Biochemist: The target is a 2OG-Fe(II) oxygenase from Gammaproteobacteria: MLLLQSMWPLPFDVYVLRFRTGSEIAPHTDPVSIGRHFRCNVVIWRAQEGGEFVCAAPIFASRRIKLFRPDACEHSVTRVVRGTRYVLSIGWVRRSDSLSARRPRSS

The starting binder is an antibody Fv, numbered sequentially along each chain: VH: EVKLQESGGGLVQPGGSLKLSCATSGFTFDDYQMYWVRQTPEKRLEWVAYINKFGIQKYYPDTVKGRFTISRDNAKNTLYLQMSRLKSEDTAMYYCARGFGDPKDAYWGQGTTVTVSS VL: DIVLTQSPSSLSASLGDTITITCHASQNVYNFFSWYQQKPGNIPKLLIYKASKLHTGVPSRFSGSGSGTGFTLTISSLQPEDIATYYCQQYIENIVTFGGGTKLEIK

This is the structural model for those sequences.
């Protein structure tokens, strides 16, 4: 459940997400049309049971911090069995080099 | 075309050291996490090192932890494996690999042989 | 520390047969699971990823099933080119392990 979202439309978004008992996110990806989508999730408060982030290939992983590509890596959150999970989620899209190579030259 | 080319293998005595290199081309090296995987003479496949795309997070199995160090030079598109205190059980073909965390993008090099014998 | 137990270690079958190879994971790996084929003298090649998805160019006579801790590779209508060693692999959260392999021979 979304509790807070930044009002800034450019270069990043910020969410504070609450996962109450019974909440889950099924395995999915979040494709973008152009560039690469990066997301950093910081667990503010862990559920007492369940509510674990699952991803095959995070870029960085520690107990509370996961940096990953939502557009390239299937990810999920397991069902919260007991307690509530709070996550600070920061996302951004970085343009690829192939987009830069397509701009016409002025000359 | 994606290319991974391992080098630096050879014959070494127990207790010795060896540094493997993997030169890469045909893809944006900085976008990928990288692995070293070895195949023993008994044909078992064993992961021996992981490094994230930034070169900051590294993982090793207990069999090599403390003896092997993975590193990367993103400016040179090159992956490295520093091996120290080598044992006979480290004898294997060593492969550089890309993309296990996203297997549809997986790619293996051709391998370089390391032989540890007295 | 996820152990994959692959069986059988070797298998002999006739052309046209359907065979199965099984792999058990010591922990839940969801569907972050792959099957590889290694023909004599070659590097391992990806057959199946995400437990059941065929990699590009893989014949449809190969199929994979399972999730969690139990996984199966099925090869129907065996062909001479299927002589190889087959490996299961899990790849959850950047840690990769392989099964012990199954050497397939055709009579």
């Amino acid at each position: 459940m979304l509790l807070l979202q930044s009002m800034w439309p450019l270069p990043f978004d910020v969410y504070v997400l609450r996962f109450r008992t019974g909440s889950e996110i099924a395995p999915h990806t979040d494709p973008v049309s152009i560039g690469r989508h990066f997301r950093c999730n910081v667990v503010i408060w862990r559920a007492q049971e369940g509510g674990e982030f699952v991803c095959a290939a995070p870029i960085f992983a520690s107990r509370r911090i996961k940096l990953f590509r939502p557009d390239a890596c299937e990810h999920s959150v397991t069902r919260v069995v007991r307690g509530t999970r709070y996550v600070l989620s920061i996302g951004w899209v970085r343009r690829s080099d192939s987009l830069s190579a397509r701009r016409p030259r002025s000359s | 075309e994606v290319k991974l080319q391992e080098s630096g293998g050879g014959l070494v005595q127990p207790g010795g050291s060896l540094k493997l290199s993997c030169a890469t081309s045909g893809f944006t090296f900085d976008d990928y996490q990288m692995y070293w995987v070895r195949q023993t003479p008994e044909k078992r496949l064993e992961w021996v090192a992981y490094i994230n795309k930034f070169g900051i997070q590294k993982y090793y199995p207990d069999t090599v932890k403390g003896r092997f160090t993975i590193s990367r030079d993103n400016a040179k598109n090159t992956l490295y494996l520093q091996m120290s205190r080598l044992k006979s059980e480290d004898t294997a073909m060593y492969y550089c690999a890309r993309g296990f965390g996203d297997p549809k993008d997986a790619y293996w090099g051709q391998g370089t042989t390391v032989t540890v014998s007295s | 520390d996820i152990v994959l137990t692959q069986s059988p270690s070797s298998l002999s079958a006739s052309l046209g047969d359907t065979i199965t190879i099984t792999c058990h994971a010591s922990q839940n790996v969801y569907n972050f699971f792959s099957w590889y084929q290694q023909k004599p003298g070659n590097i391992p090649k990806l057959l199946i990823y995400k437990a059941s998805k065929l990699h590009t160019g893989v014949p449809s006579r190969f199929s994979g099933s399972g999730s969690g801790t139990g996984f199966t590779l099925t090869i129907s209508s065996l062909q001479p080119e299927d002589i190889a060693t087959y490996y299961c692999q899990q790849y959850i959260e950047n840690i990769v392990t392989f099964g012990g392999g199954t050497k397939l021979e055709i009579k």

Where do they meet?

Structural biologist: Mainly along target V54 to A61, a largely hydrophobic stretch running from a strand through a loop into another strand. Light-chain CDR-L1 and CDR-L3 cover target V54 to P58, and heavy-chain CDR-H2 covers the rest. Salt bridges reach target R36, K66 and E74. All structures and outcomes here are computed, not measured.

Biochemist: What does the first trial, heavy-chain N52G + light-chain F32Y, do?

Structural biologist: Predicted affinity falls, so the start remains the running best. Heavy-chain N52 rests against target I59 and hydrogen-bonds to its backbone, while light-chain F32 covers target V54, C55 and A56. Glycine removes the bonding side chain and tyrosine adds a hydroxyl beside a nonpolar patch. Either could hurt, but the variant has no reliable pose to inspect.

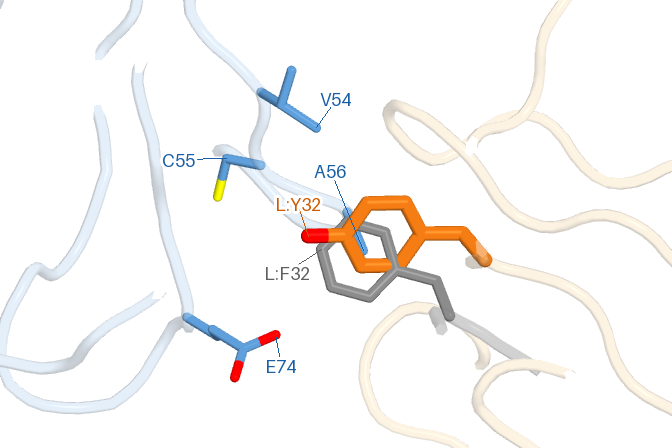
Light-chain F32Y near target V54, C55 and A56, with the old side chain gray, the new one orange and target residues blue. Each close-up shows one of several predicted models, with close polar atoms joined by dashes; the text goes by what most predictions agree on, which may be fewer bonds.

Biochemist: And heavy-chain D102E + light-chain N94R?

Structural biologist: The calculation disfavors the pair. Heavy-chain D102 has no lasting target contact, whereas light-chain N94 touches target A57 and hydrogen-bonds to the backbone of target A56 and P58. The new placement is uncertain, but I suspect arginine is too long for that close fit.

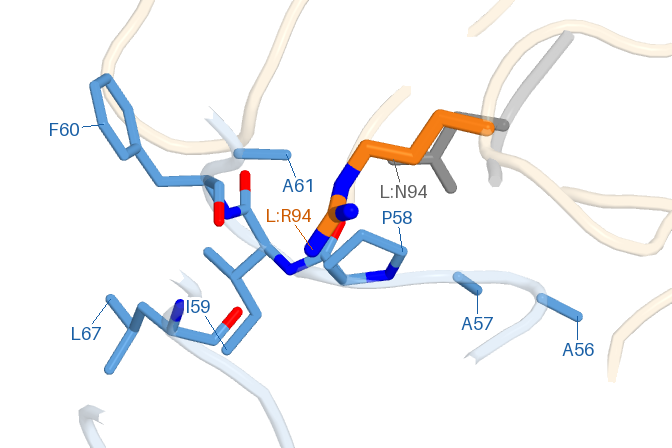
Light-chain N94R beside target A56, A57 and P58.

Biochemist: What about light-chain F32I alone?

Structural biologist: Predicted affinity rises, and this becomes the running best. Where phenylalanine spans target V54 to A56, isoleucine meets only target A56. A smaller hydrophobic group in CDR-L1 may let its neighbors settle better, though the contacts alone don't explain the gain.

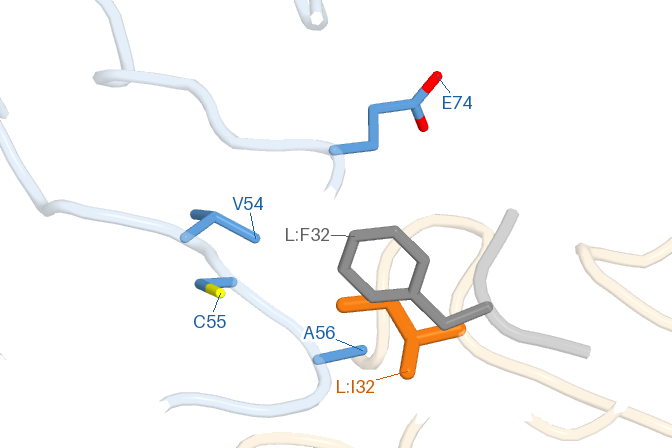
Light-chain F32I beside target V54, C55 and A56.

Biochemist: How does heavy-chain Q33F + G101Y fare?

Structural biologist: Predicted binding is much stronger, and both edits carry forward. In CDR-H1, glutamine only grazes target A57, but phenylalanine lies against target A57 and I59. In CDR-H3, glycine hardly reaches target A56 and A57, whereas tyrosine engages target I59, R69, A72 and C73. The rings probably fill empty space around target I59, although their contributions can't be separated.

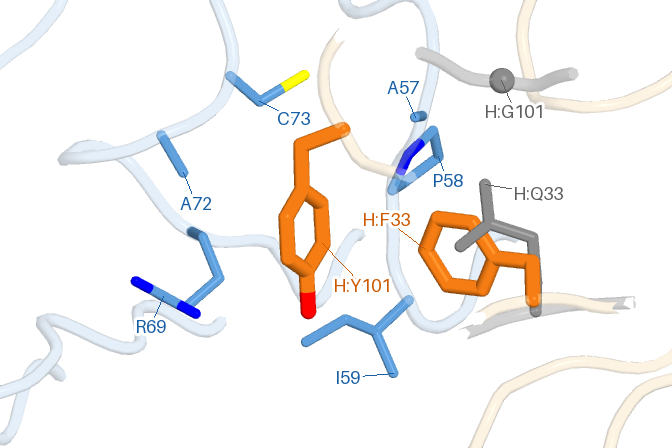
Heavy-chain Q33F + G101Y with target A57, I59, R69, A72 and C73.

Biochemist: Then heavy-chain F33D + light-chain Y30E?

Structural biologist: That is a far poorer predicted binder than the running best, with no dependable pose. It gives up the heavy-chain ring on target A57 and I59, and a light-chain tyrosine that contacts target V54 and T78 and hydrogen-bonds to target E52. Carboxylates are costly to bury, and the new glutamate might also repel target E52.

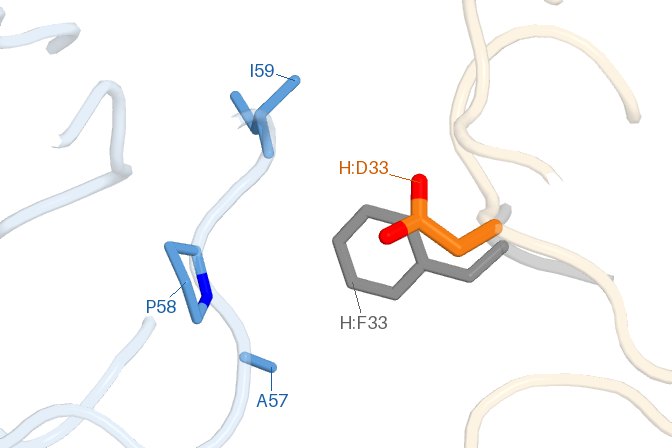
Heavy-chain F33D near target A57, P58 and I59.

Biochemist: What happens with heavy-chain D30E + N52V?

Structural biologist: Predicted affinity falls sharply. Heavy-chain D30 has no consistent partner, so suspicion rests on heavy-chain N52, whose hydrogen bond to the target I59 backbone a valine side chain cannot make. That remains an inference, since the edits come together and the new geometry is unresolved.

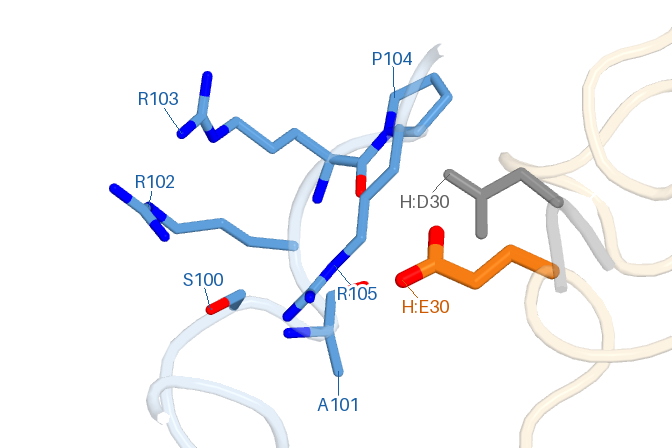
Heavy-chain D30E with target S100 through R105.

Biochemist: And heavy-chain Y50T + light-chain Y30W?

Structural biologist: It is strongly disfavored by the calculation, which cannot place it with confidence. Heavy-chain Y50 only skims target P58 and I59, though it could support nearby binder loops. Tryptophan keeps light-chain position 30 aromatic, but may fit poorly against target V54 and T78 or miss the hydrogen bond to target E52.

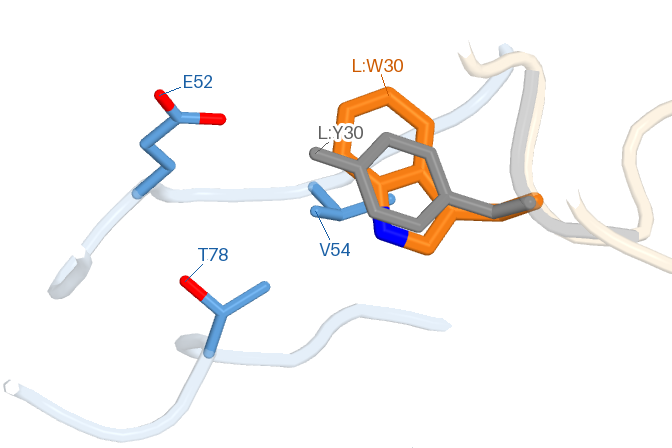
Light-chain Y30W near target E52, V54 and T78.

Biochemist: What comes of light-chain I32F + E93M?

Structural biologist: Predicted binding is much weaker. The first edit reverses the earlier gain beside target A56. The second removes the salt bridge to target K66, from a residue that also touches target P58 and pairs with the target A56 backbone. Methionine could keep that backbone bond in principle, but no trustworthy pose shows whether it does.

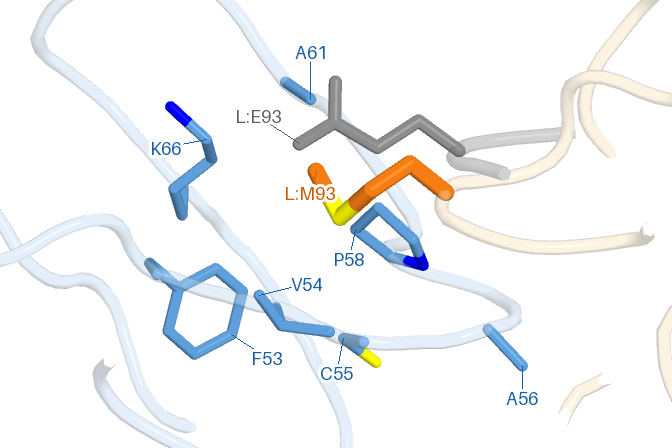
Light-chain E93M with target A56, P58 and K66.

Biochemist: How about heavy-chain D31W + F33G?

Structural biologist: Predicted affinity falls a long way. Tryptophan trades the salt bridge to target R36 for contact with target R36, D97 and S100, while glycine loses the ring's hold on target A57 and I59. The added surface apparently cannot make up for what CDR-H1 surrenders.

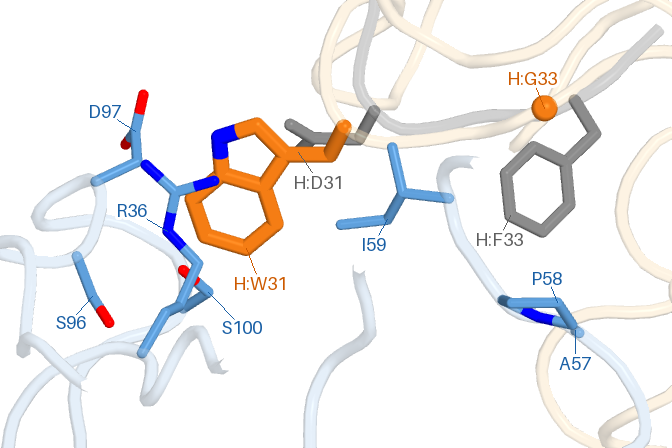
Heavy-chain D31W + F33G with target R36, A57, I59, D97 and S100.

Biochemist: And heavy-chain D31L + light-chain K50R?

Structural biologist: This is a poorer predicted binder, so neither edit stays. In CDR-L2, lysine only brushes target E74 in the running best, and arginine forms a salt bridge there. Leucine, however, loses the bridge to target R36 and scarcely reaches it. The lost charge pair may be worth more than the gained one.

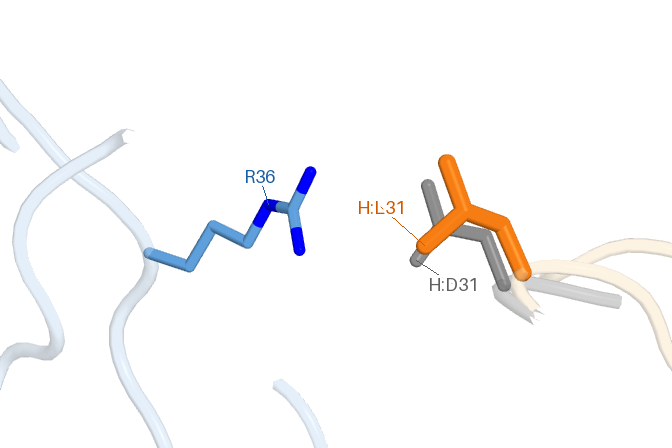
Heavy-chain D31L beside target R36.

Biochemist: What does light-chain E93D + N94V give?

Structural biologist: Much weaker predicted binding, and no settled pose. Both original residues hydrogen-bond, backbone to backbone, with target A56. Aspartate keeps the charge but may fall short of target K66, and valine lacks the amide that bonds to the target P58 backbone. Either could unseat CDR-L3.

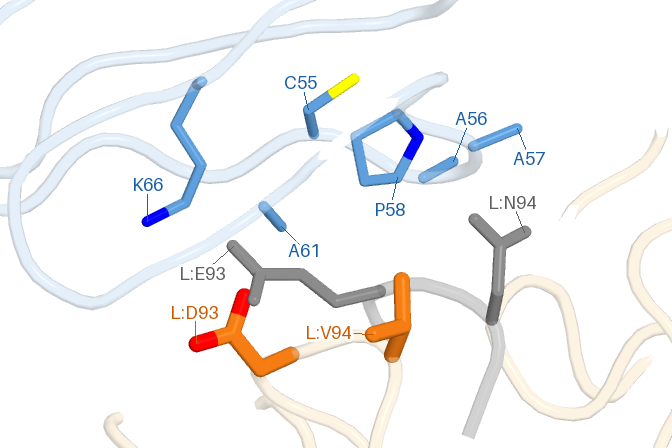
Light-chain E93D + N94V with target A56, A57, P58 and K66.

Biochemist: Next, heavy-chain Y101F + light-chain Y30E?

Structural biologist: The calculation heavily disfavors it and leaves its placement in doubt. The heavy-chain edit removes just a hydroxyl from the ring against target I59, R69, A72 and C73. The light-chain edit again swaps the ring on target V54 and T78 for an acid near target E52. That seems the likelier cause, but neither edit is tested alone.

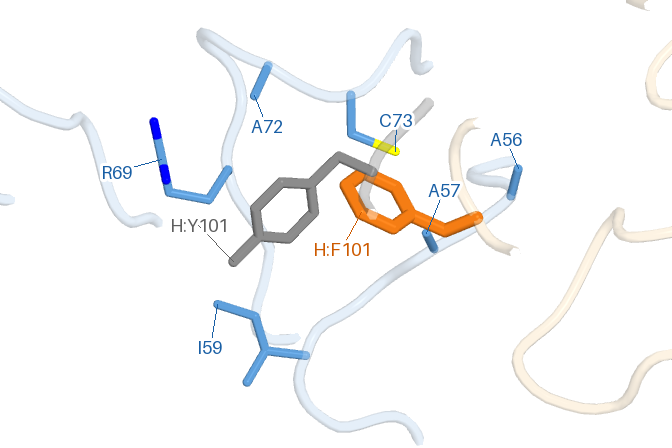
Heavy-chain Y101F among target I59, R69, A72 and C73.

Biochemist: What about heavy-chain D31H + F33L?

Structural biologist: Predicted affinity falls steeply. Histidine offers target R36 a hydrogen bond in place of a salt bridge. Leucine loses target I59 and makes only glancing contact with target A57, suggesting that this position needs the ring's reach as well as its hydrophobicity.

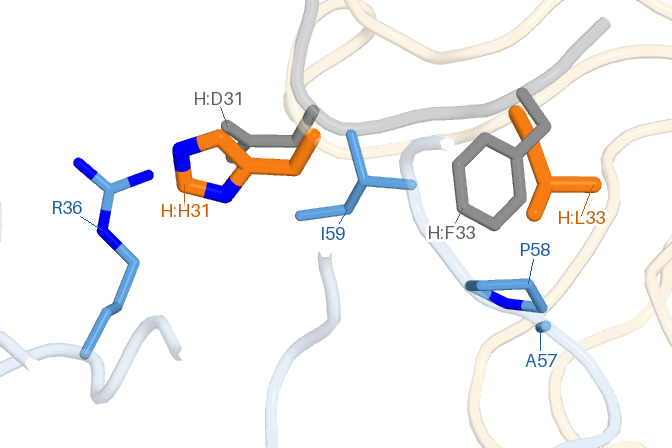
Heavy-chain D31H + F33L with target R36, A57 and I59.

Biochemist: And heavy-chain K53L + light-chain I92L?

Structural biologist: It is a better predicted binder and becomes the running best. Heavy-chain leucine keeps lysine's contact with target I59 without putting a positive charge near target R36, and heavy-chain F33 now also meets target P58. Light-chain position 92 goes from brushing target A56 to brushing target V54 through A56. Relief of repulsion is a plausible reason, though either edit may contribute.

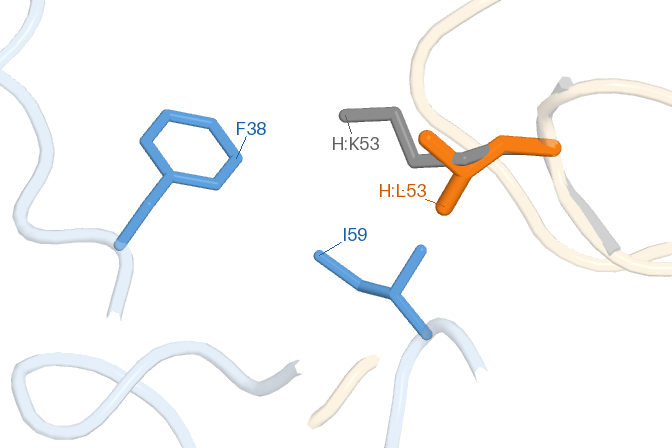
Heavy-chain K53L near target F38 and I59.

Biochemist: What does light-chain N31G do?

Structural biologist: Predicted affinity is essentially unchanged, and the edit isn't kept. Asparagine's faint contact with target E74 disappears, and light-chain E93 gains a backbone hydrogen bond with target C55. This CDR-L1 side chain seems to contribute little.

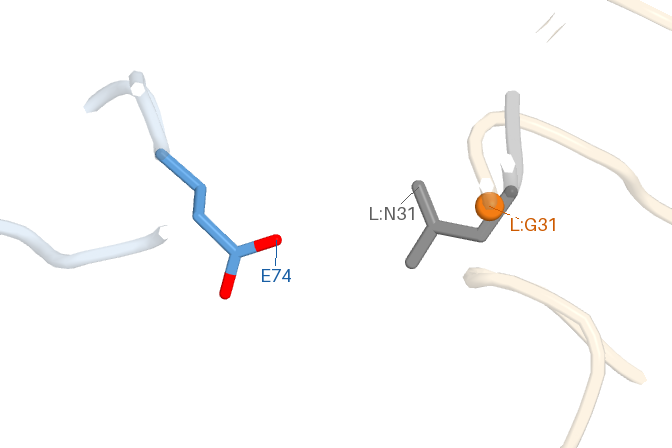
Light-chain N31G near target E74.

Biochemist: And light-chain N94D?

Structural biologist: Predicted binding is far weaker. Aspartate keeps the backbone pairing with target A56 and touches target A57 and P58, but the hydrogen bond to the target P58 backbone is gone. Proline's backbone offers only a carbonyl, which needs a donor: asparagine's amide is one, and a carboxylate is not. That loss, perhaps with the cost of burying charge, likely outweighs a new backbone bond between light-chain E93 and target C55.

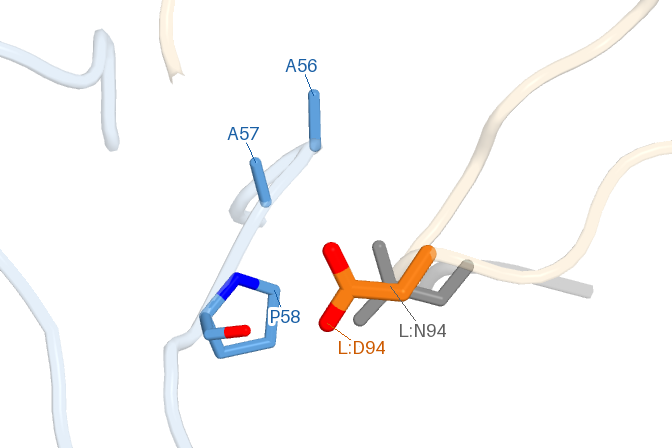
Light-chain N94D beside target A56, A57 and P58.

Biochemist: How does heavy-chain L53R turn out?

Structural biologist: It is a much poorer predicted binder. Arginine keeps contact with target I59 and adds target F38, but brings positive charge close to target R36 and R69. Heavy-chain F33 loses target P58 and I59, and heavy-chain Y101 also loses target I59. Repulsion probably disturbs the central packing, consistent with the earlier gain when lysine is replaced here.

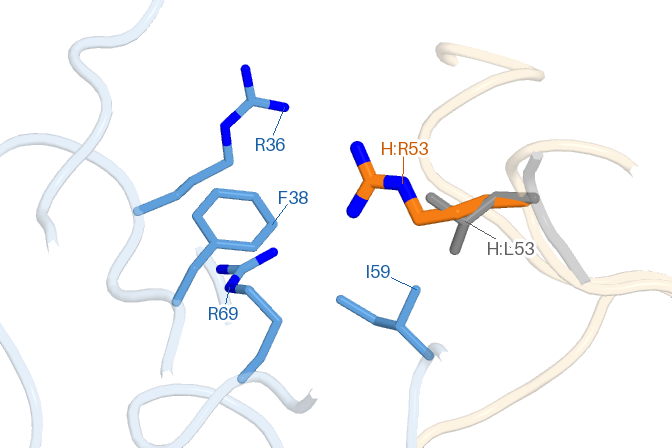
Heavy-chain L53R with target R36, F38, I59 and R69.

Biochemist: Which design is best overall?

Structural biologist: The one carrying heavy-chain Q33F + K53L + G101Y and light-chain F32I + I92L. Its predicted binding is far stronger than the start's, and its interface is confidently modelled.

Its sequence is: VH: EVKLQESGGGLVQPGGSLKLSCATSGFTFDDYFMYWVRQTPEKRLEWVAYINLFGIQKYYPDTVKGRFTISRDNAKNTLYLQMSRLKSEDTAMYYCARGFYDPKDAYWGQGTTVTVSS VL: DIVLTQSPSSLSASLGDTITITCHASQNVYNIFSWYQQKPGNIPKLLIYKASKLHTGVPSRFSGSGSGTGFTLTISSLQPEDIATYYCQQYLENIVTFGGGTKLEIK

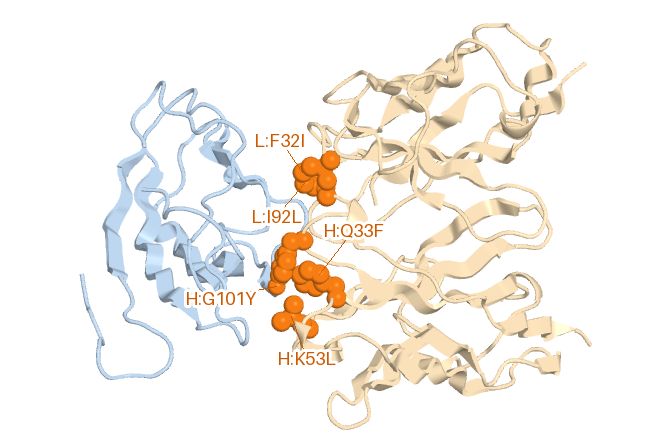
The whole final complex, with the target pale blue, the binder pale orange and side chains that differ from the start as orange spheres.

Biochemist: So what does this target want from a binder?

Structural biologist: The predictions favor hydrophobic cover over target A56 to I59: aromatic rings at heavy-chain 33 and 101, leucine at heavy-chain 53 and isoleucine at light-chain 32. Heavy-chain F54 and light-chain Y91 add to that cover, though no trial varies them.

They also favor hydrogen bonds to the target's backbone, most clearly from light-chain N94 and probably from heavy-chain N52. Around this core, paired edits suggest keeping heavy-chain D31 for target R36, light-chain E93 for target K66, and light-chain Y30 against target V54 and T78.

They disfavor positive charge at heavy-chain 53 and loss of the amide at light-chain 94. Variants that shrink heavy-chain F33 or put an acid at light-chain 30 also fare badly. Acids appear to belong opposite the target's basic residues, with close-fitting nonpolar groups and neutral hydrogen-bond donors on its central loop and the adjoining strand.